The target is the DUF3850 domain-containing protein from Acetobacter.

Target sequence: MEHPSRREGVRHKLKIKPSYFAALKRGEKTCEIRLNDRDYRVGDVLDFAPIRDDGTYTGEVATYGVSHVLKDFEGLAEGYVALSLR

Starting antibody Fv, numbered sequentially along each chain: VH: QVQLVQSGGGVVQPRRSLRLSCAASGFTLSKYAMHWVRQAPGKGLEWVAVINPIQDEIYYADSVKGRFTVSRDNSKNTLYLQMNSLRAEDTSVYYCARGYYVYRPGSNPNNFFETWGQGTLVTVSS VL: QPVLTQPPSASGSPGQRVTISCSGSSSKIGLIRINWYQQLPGTAPKLLIYSNNKRPSGVPDRFSGSKSGTSASLAISGLQSEDEAVYYCAAPDLSLSDTPVFGGGTKLTVL

Here is the predicted structure of the unmutated complex.
Amino acid sequence: MEHPSRREGVRHKLKIKPSYFAALKRGEKTCEIRLNDRDYRVGDVLDFAPIRDDGTYTGEVATYGVSHVLKDFEGLAEGYVALSLR
Amino acid sequence: QVQLVQSGGGVVQPRRSLRLSCAASGFTLSKYAMHWVRQAPGKGLEWVAVINPIQDEIYYADSVKGRFTVSRDNSKNTLYLQMNSLRAEDTSVYYCARGYYVYRPGSNPNNFFETWGQGTLVTVSS
Amino acid sequence: QPVLTQPPSASGSPGQRVTISCSGSSSKIGLIRINWYQQLPGTAPKLLIYSNNKRPSGVPDRFSGSKSGTSASLAISGLQSEDEAVYYCAAPDLSLSDTPVFGGGTKLTVL
């Protein structure tokens, strides 16, 4: 019997610095730390859009899955999560 | 000079439609998030809608969902607000604004408007 | 959605210092950057303070912002008659692509 708390993954649209976006695309950045304002869960999908400091969008988008959520961890500021990306 | 110039306002009866225009100069409108903000007479500011440059991602305030449509024409560097099924409570000065979005990991996100249009009055009256 | 509460009015005499408060309805305002807008009568809003305490180019340093806990403040020193305006605080709505939520506005009267 399937666990009753399972839900379909939610797609989140997020903004990111272009340098961090480039690191994501290179496979160097595999973790994202954010305020848990959207109740991130394993199986959710993150669409990242890079935005420059002057407010311009680069026009790129990259999509990553959430494979793990670390929360309520002493090394994180209250309300923040670390998201493992795949 | 960075500038937003608005047009298209007026007096209109309830349940009718009106389209507002916001022409940009001094910058490429399609590279920025562009917003509509309104202000009813004697009242505060209310955010209405945004169009983001990424695949025309669009969000609306609940008060206008299903009735208002944001669009842009990149060849004319112009933002539009199509307002359908107008109601008396839509009576406002409508502003367009260019958004700045700042996010750094480990800090709070921010979004603010440094460039505003001059405002266009829409009056919905029987 | 966050609710931002401002006093509906404030007043001061020329040369005085006035402080306008902005308080959030939840602990999330303590995690969100506050922006301030000035609206002179019959004009579009103008960005006055962004990210709690930063001034855009062209805004005099007699305008300052601060934030502590769930409360933010705009301070205007050396008050001038042209400062008579409505002042709005704003914060991003994280549930709606960080679009702004505005406070109700504070009408400043210069006596």

All structures and binding effects described here are computed, not measured.

Q: What does heavy Y59K do in CDR-H2?

A: Predicted binding is weaker. Heavy Tyr59 only grazes target Lys13, and with lysine there the complex cannot be modelled reliably. Placing one positive charge near another may be the cause.

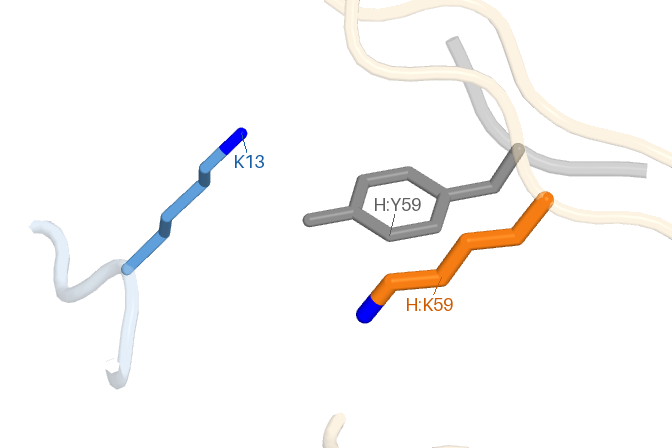
Heavy Y59K beside target Lys13, with the old side chain gray, the new one orange and target residues blue. These views use one predicted model apiece and draw its polar contacts as dashes; some don't hold up in repeat predictions, and the text doesn't count them.

Q: How does heavy P53Q + P105W fare, replacing prolines in CDR-H2 and CDR-H3?

A: It ranks worse than the start. Heavy Pro53 rests on target Tyr57, and heavy Pro105 on target Lys17 and Tyr20. The variant has no dependable pose, perhaps because these compact, rigid residues also shape their loops.

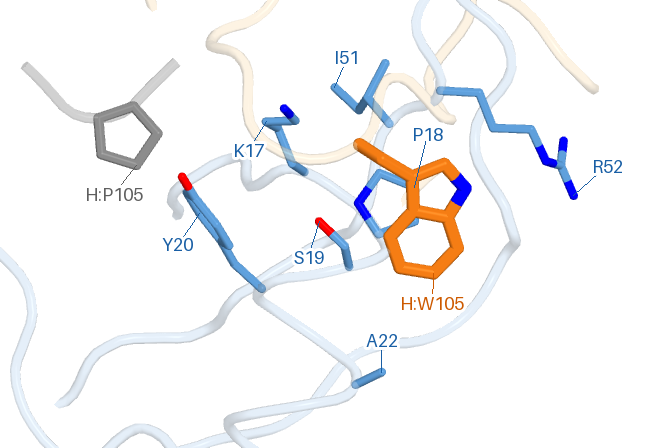
Heavy P105W, overlaid on the earlier pose, near target Lys17, Pro18 and Tyr20.

Q: What about heavy Y101V + light K28N, in CDR-H3 and CDR-L1?

A: Predicted affinity falls. Heavy Tyr101 lies against target Lys15 and Ile51, while light Lys28 just brushes target Asp37. Valine probably covers less of that surface than the ring does, though the new binding geometry is uncertain.

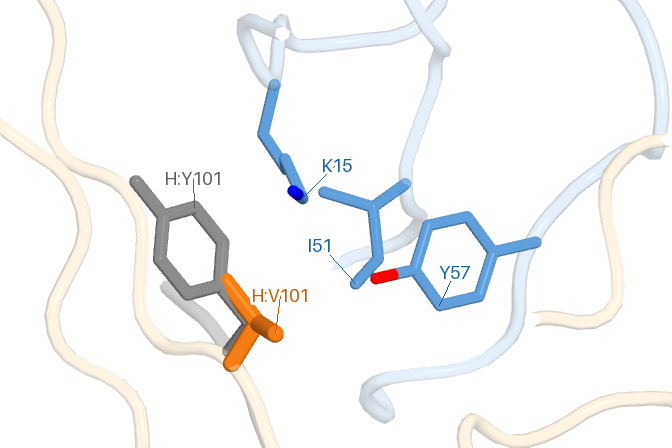
Heavy Y101V with target Lys15, Ile51 and Tyr57.

Q: What follows from heavy P53Y + Y103F, in CDR-H2 and CDR-H3?

A: This variant is expected to be a weaker binder. Originally heavy Pro53 meets target Tyr57 and heavy Tyr103 leans on target Arg34. No trustworthy pose emerges, so the cost could come from the added bulk at 53, the missing hydroxyl at 103, or both.

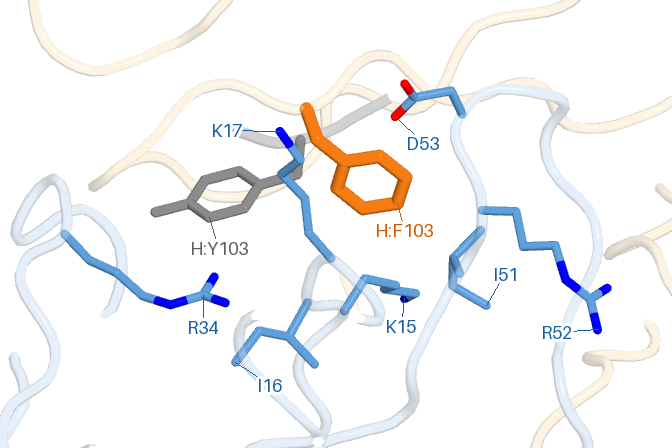
Heavy Y103F among target Lys15, Lys17, Arg34 and Ile51.

Q: And heavy I54F + light S97Y, putting rings into CDR-H2 and CDR-L3?

A: It ranks worse, so the start remains the running best. Heavy Ile54 nestles among target Ala49, Tyr57 and Val61, and light Ser97 hydrogen-bonds to target Lys15. The larger rings may crowd these sites, but their placement is unresolved.

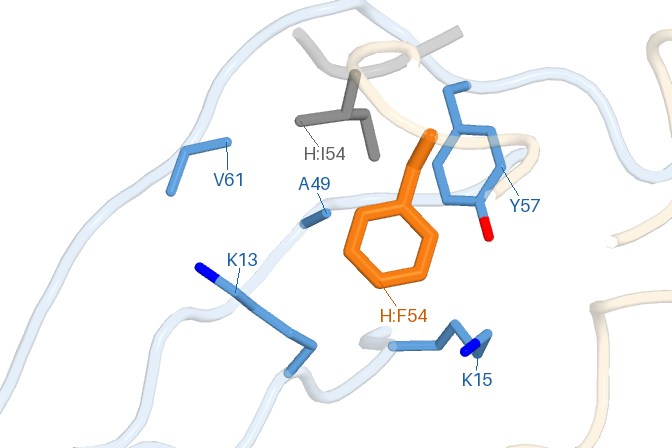
Heavy I54F near target Ala49, Tyr57 and Val61.

Q: What happens with heavy Y103I + light L96D, in CDR-H3 and CDR-L3?

A: Predicted binding is stronger, and this becomes the running best. Where heavy Tyr103 touched target Arg34, isoleucine packs against target Lys15, Ile16, Lys17 and Ile51, with a backbone hydrogen bond to Lys17. Lysine stems are nonpolar, so they can suit an aliphatic neighbour.

Light Leu96 had no lasting contact. The aspartate forms a salt bridge with target Arg38, lies against target Lys13 and hydrogen-bonds to its backbone, and bonds through its own backbone to target Lys15. Light Asp98 also gains a salt bridge to that Lys15. Acids plausibly complement this basic patch, although either mutation could drive the gain.

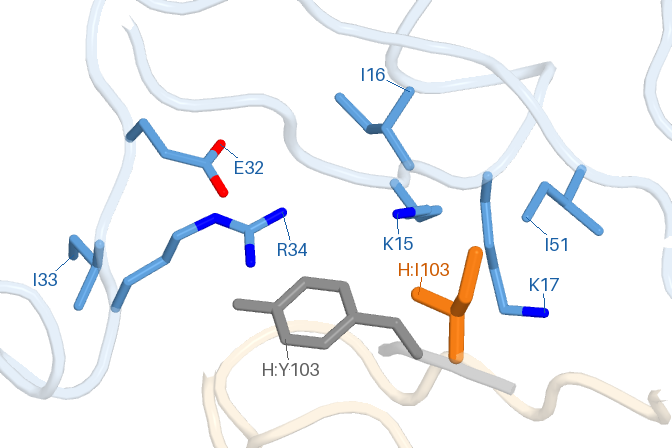
Heavy Y103I with target Lys15, Ile16, Lys17, Arg34 and Ile51.

Q: How does heavy K31R + light D96G, in CDR-H1 and CDR-L3, compare?

A: Predicted affinity falls sharply, and no reliable pose is found. Heavy Lys31 touches target Thr56 and shares a backbone hydrogen bond with target Tyr57, which arginine could in principle preserve. Glycine cannot replace the salt bridge from light Asp96 to target Arg38, making it the likelier culprit.

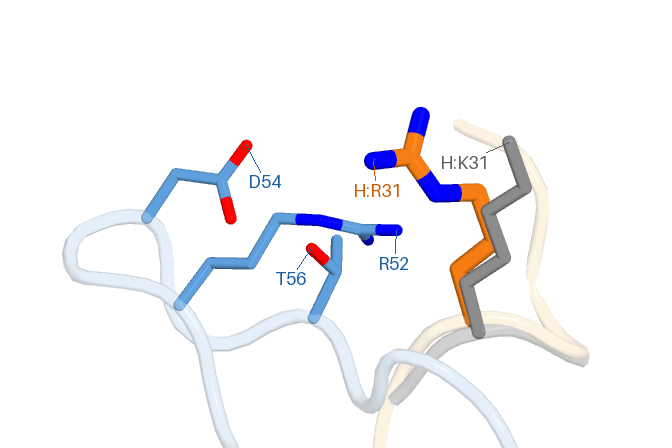
Heavy K31R, overlaid on the earlier pose, near target Arg52, Asp54 and Thr56.

Q: What is the effect of heavy Y101H + light D98Q, in CDR-H3 and CDR-L3?

A: The variant ranks far worse. Histidine offers a smaller, more polar ring where heavy Tyr101 met target Lys15 and Ile51. Glutamine removes the charge that paired light Asp98 with target Lys15 and Arg38. Either loss could matter, and the modelled complex is too uncertain to show new contacts.

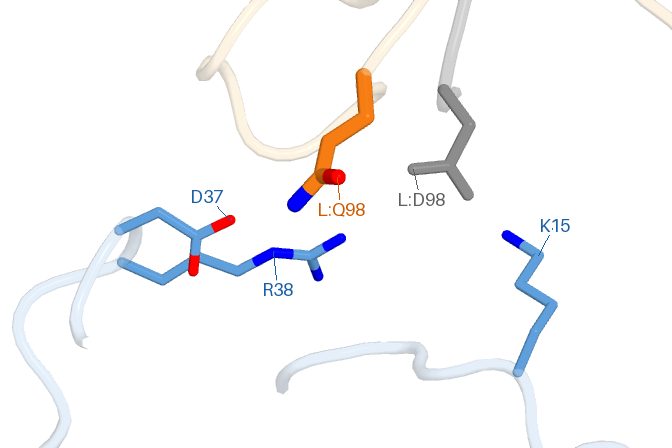
Light D98Q, overlaid on the earlier pose, near target Lys15, Asp37 and Arg38.

Q: What does light G30R + L31Y do in CDR-L1?

A: Predicted affinity rises greatly, and both mutations join the running best. Neither glycine nor arginine at light 30 holds a steady contact, and light Tyr31 rests on target Leu35 as leucine did. Heavy Ile103 even loses its hydrogen bond to target Lys17. The contacts do not explain this gain.

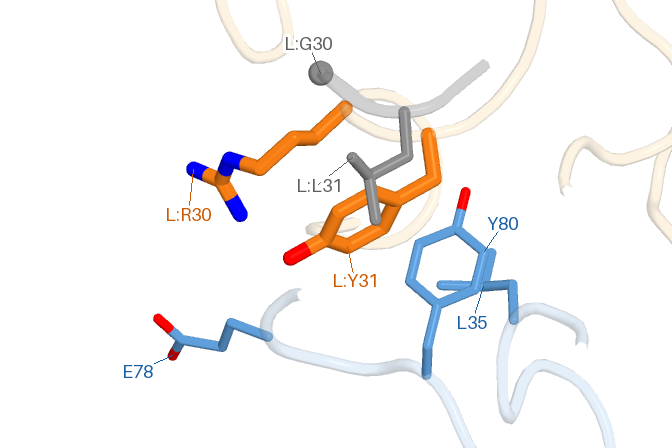
Light G30R + L31Y with target Leu35, Glu78 and Tyr80.

Q: How does heavy P109R fare in CDR-H3?

A: It is expected to be a weaker binder. The proline had no stable contact, whereas arginine forms a salt bridge with target Asp37 but also approaches target Arg34 and Arg38. Heavy Ile103 and Pro105 both lose their packing against target Lys17. Repulsion and a disturbed loop may outweigh the new bridge.

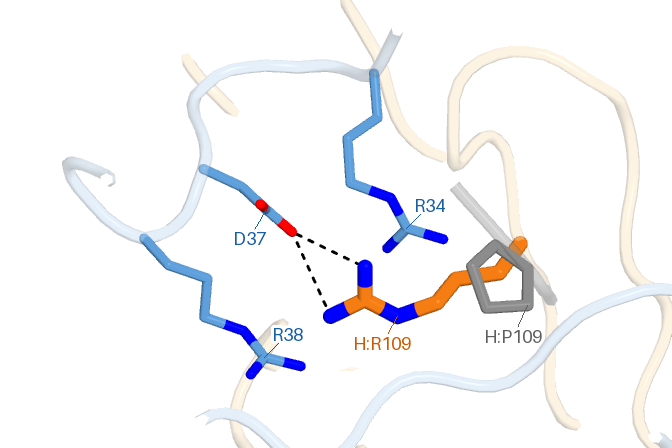
Heavy P109R near target Arg34, Asp37 and Arg38.

Q: What comes of heavy I54E + E57Q, moving an acid along CDR-H2?

A: Predicted binding is much weaker. Heavy Glu54 pairs with target Lys15 and touches target Ala49 and Tyr57, but loses isoleucine's contact with target Val61. Heavy Gln57 stays against target Lys13 without the former salt bridge. Putting a charge on a largely nonpolar patch is a plausible cost.

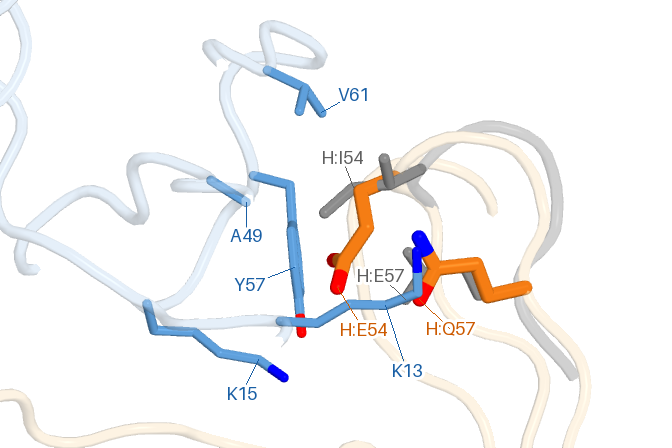
Heavy I54E + E57Q with target Lys13, Lys15, Ala49, Tyr57 and Val61.

Q: What about heavy N52S + Y101V, in CDR-H2 and CDR-H3?

A: It ranks worse. Heavy 52 only skims target Tyr57 as either residue. Heavy Val101 keeps target Ile51 but no longer reaches target Lys15 or Tyr57, and heavy Ile54 slips off target Val61. Both variants carrying Y101V lose ground, suggesting that the ring matters, though neither isolates it.

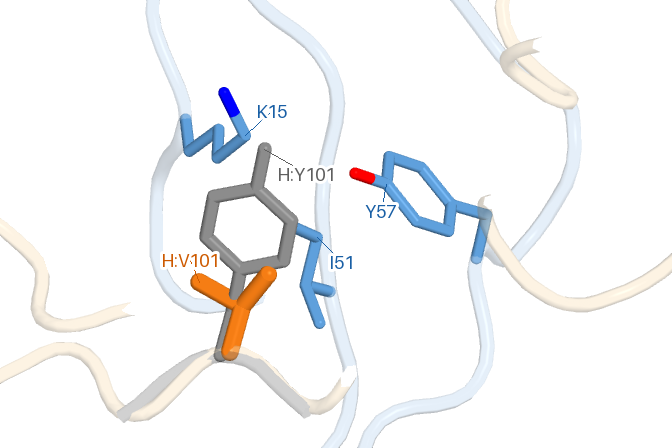
Heavy Y101V beside target Lys15, Ile51 and Tyr57.

Q: What does heavy E57W change in CDR-H2?

A: Predicted affinity rises, giving a new running best. Tryptophan gives up glutamate's salt bridge to target Lys13, but still lies along that lysine and also reaches target Ala49. Heavy Ile54 gains contact with target Gly59, and light Asp96 with target His12. Broad packing appears to be worth more here than the charge pair.

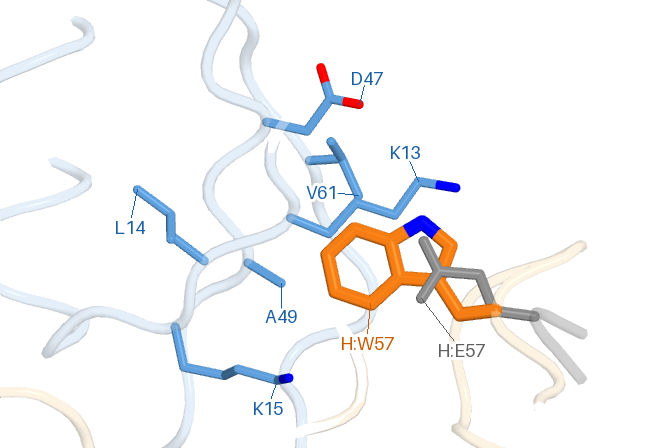
Heavy E57W near target Lys13, Asp47 and Ala49.

Q: What if heavy W57E + light Y31L restores two starting residues?

A: Predicted binding is weaker. Heavy Glu57 recovers the salt bridge to target Lys13 but loses target Ala49. Light Leu31 keeps target Leu35 but lacks the hydrogen bond that tyrosine makes to the backbone of target Glu78 in the running best. The result fits the benefit of E57W alone.

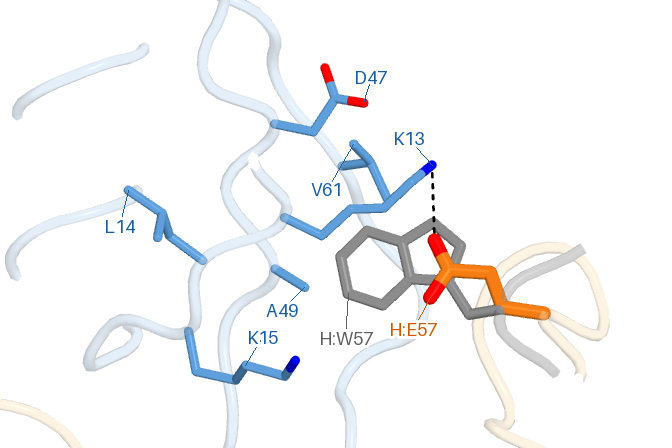
Heavy W57E near target Lys13, Asp47 and Ala49.

Q: How does heavy I54L, a swap of isomers in CDR-H2, compare?

A: It ranks worse. Leucine retains target Tyr57, Gly59 and Val61 but misses target Ala49, and light Lys28 loses its hydrogen bond to the backbone of target Asp37. Isoleucine branches nearer the backbone, which may fit this patch more closely.

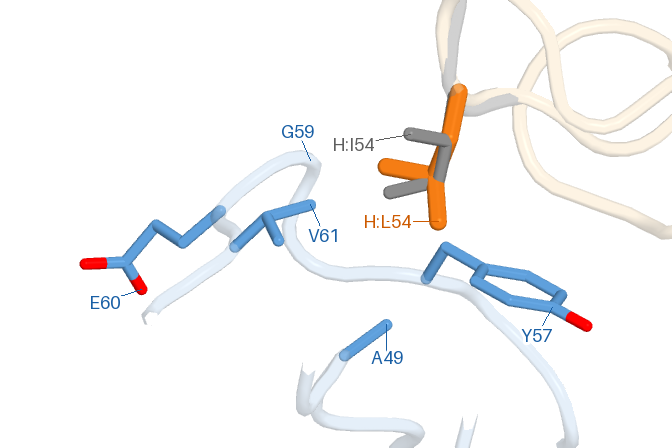
Heavy I54L with target Ala49, Tyr57, Gly59 and Val61.

Q: And heavy I103F in CDR-H3?

A: Predicted binding is about the same, so isoleucine stays. Both residues contact target Lys15, Ile16, Lys17 and Ile51. Heavy Asn108 gains a hydrogen bond to the backbone of target Leu35 and light Asp98 a salt bridge to target Arg38, while heavy Pro105 loses target Lys17 and Tyr20. These shifts may cancel.

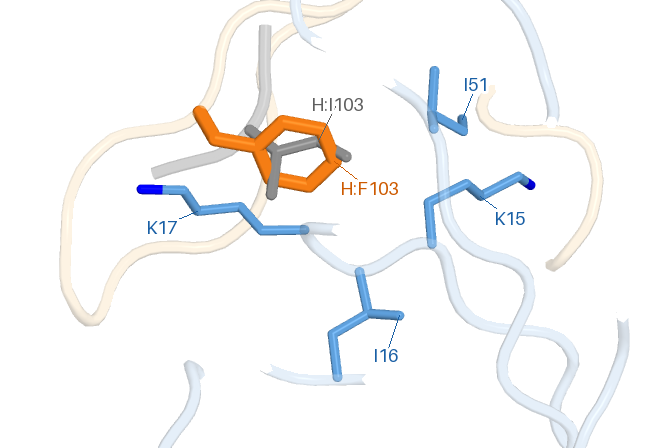
Heavy I103F with target Lys15, Ile16, Lys17 and Ile51.

Q: What happens when light D96R reverses a charge in CDR-L3?

A: Predicted affinity falls steeply. Aspartate engaged target His12, Lys13, Lys15 and Arg38, whereas arginine makes no lasting contact, probably because the basic patch repels it. Neighbouring light Ser95 also loses its backbone hydrogen bond to target Arg38.

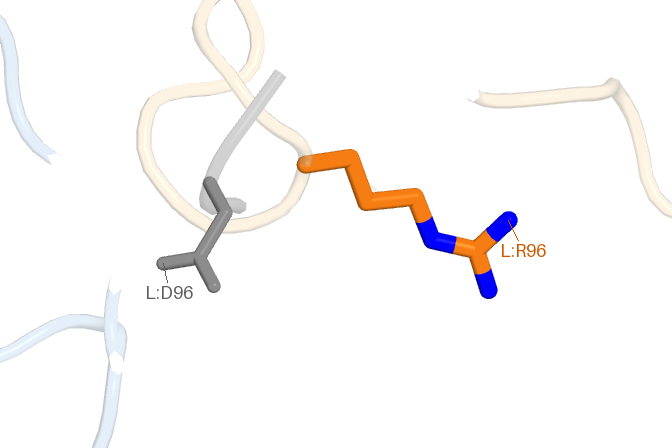
Light D96R, with the old binder overlaid on the new pose and no target residue close enough to draw.

Q: What does heavy S107G + light Y31L do, in CDR-H3 and CDR-L1?

A: It ranks about level, and the running best is kept. Heavy 107 trades a glancing contact with target Tyr80 for one with target Arg34. Light Leu31 still meets target Leu35 but loses the bond to target Glu78, and light Lys28 lets go of target Asp37. Unless glycine compensates, light Tyr31 seems dispensable here, so it cannot simply be credited with the earlier CDR-L1 gain.

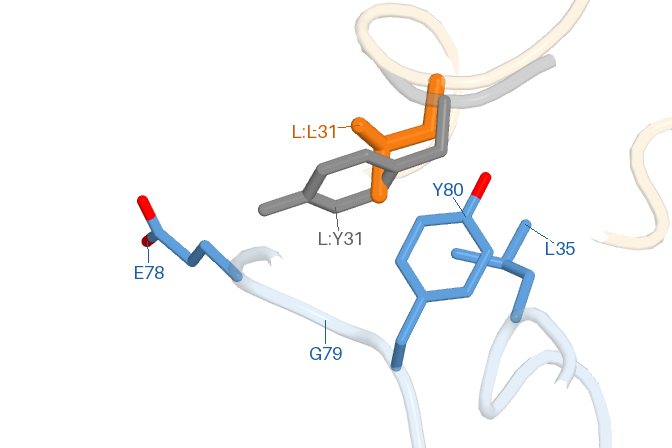
Light Y31L near target Leu35, Glu78 and Tyr80.

The best design overall carries heavy E57W + Y103I and light G30R + L31Y + L96D. It ranks far better than the start, and its interface is predicted with confidence.

Final sequence: VH: QVQLVQSGGGVVQPRRSLRLSCAASGFTLSKYAMHWVRQAPGKGLEWVAVINPIQDWIYYADSVKGRFTVSRDNSKNTLYLQMNSLRAEDTSVYYCARGYYVIRPGSNPNNFFETWGQGTLVTVSS VL: QPVLTQPPSASGSPGQRVTISCSGSSSKIRYIRINWYQQLPGTAPKLLIYSNNKRPSGVPDRFSGSKSGTSASLAISGLQSEDEAVYYCAAPDLSDSDTPVFGGGTKLTVL

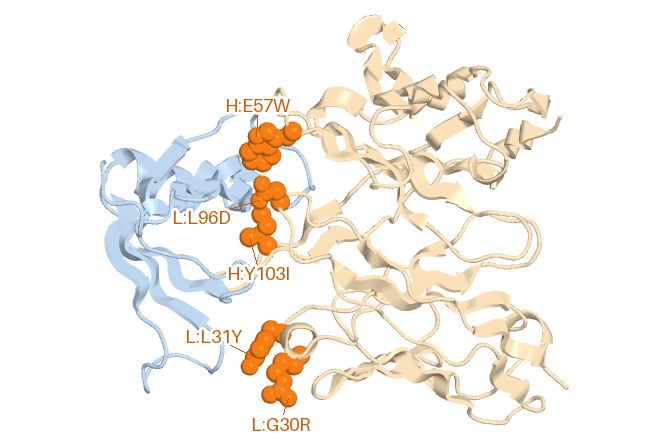
The final complex, with the target pale blue, the binder pale orange and side chains that differ from the start as orange spheres.

Against this target, the predictions favor an acidic CDR-L3, with light Asp96 facing target Arg38 and light Asp98 facing target Lys15. From the heavy chain they favor well-fitted nonpolar and aromatic side chains: Ile54 on the patch around target Ala49 and Val61, Trp57 along target Lys13, Tyr101 over target Ile51 and Tyr57, and isoleucine or phenylalanine at 103 against target Lys15 to Lys17. Light Arg30 and Tyr31 are favored as a pair, for reasons that remain unclear.

They disfavor a positive charge at light 96, heavy 59 or heavy 109, all near basic target residues, and even a change to leucine at heavy 54. With less certainty, since the mutations came in pairs, they also argue against an acid or a ring at heavy 54, a smaller residue at heavy 101, and replacing heavy Pro53 or Pro105.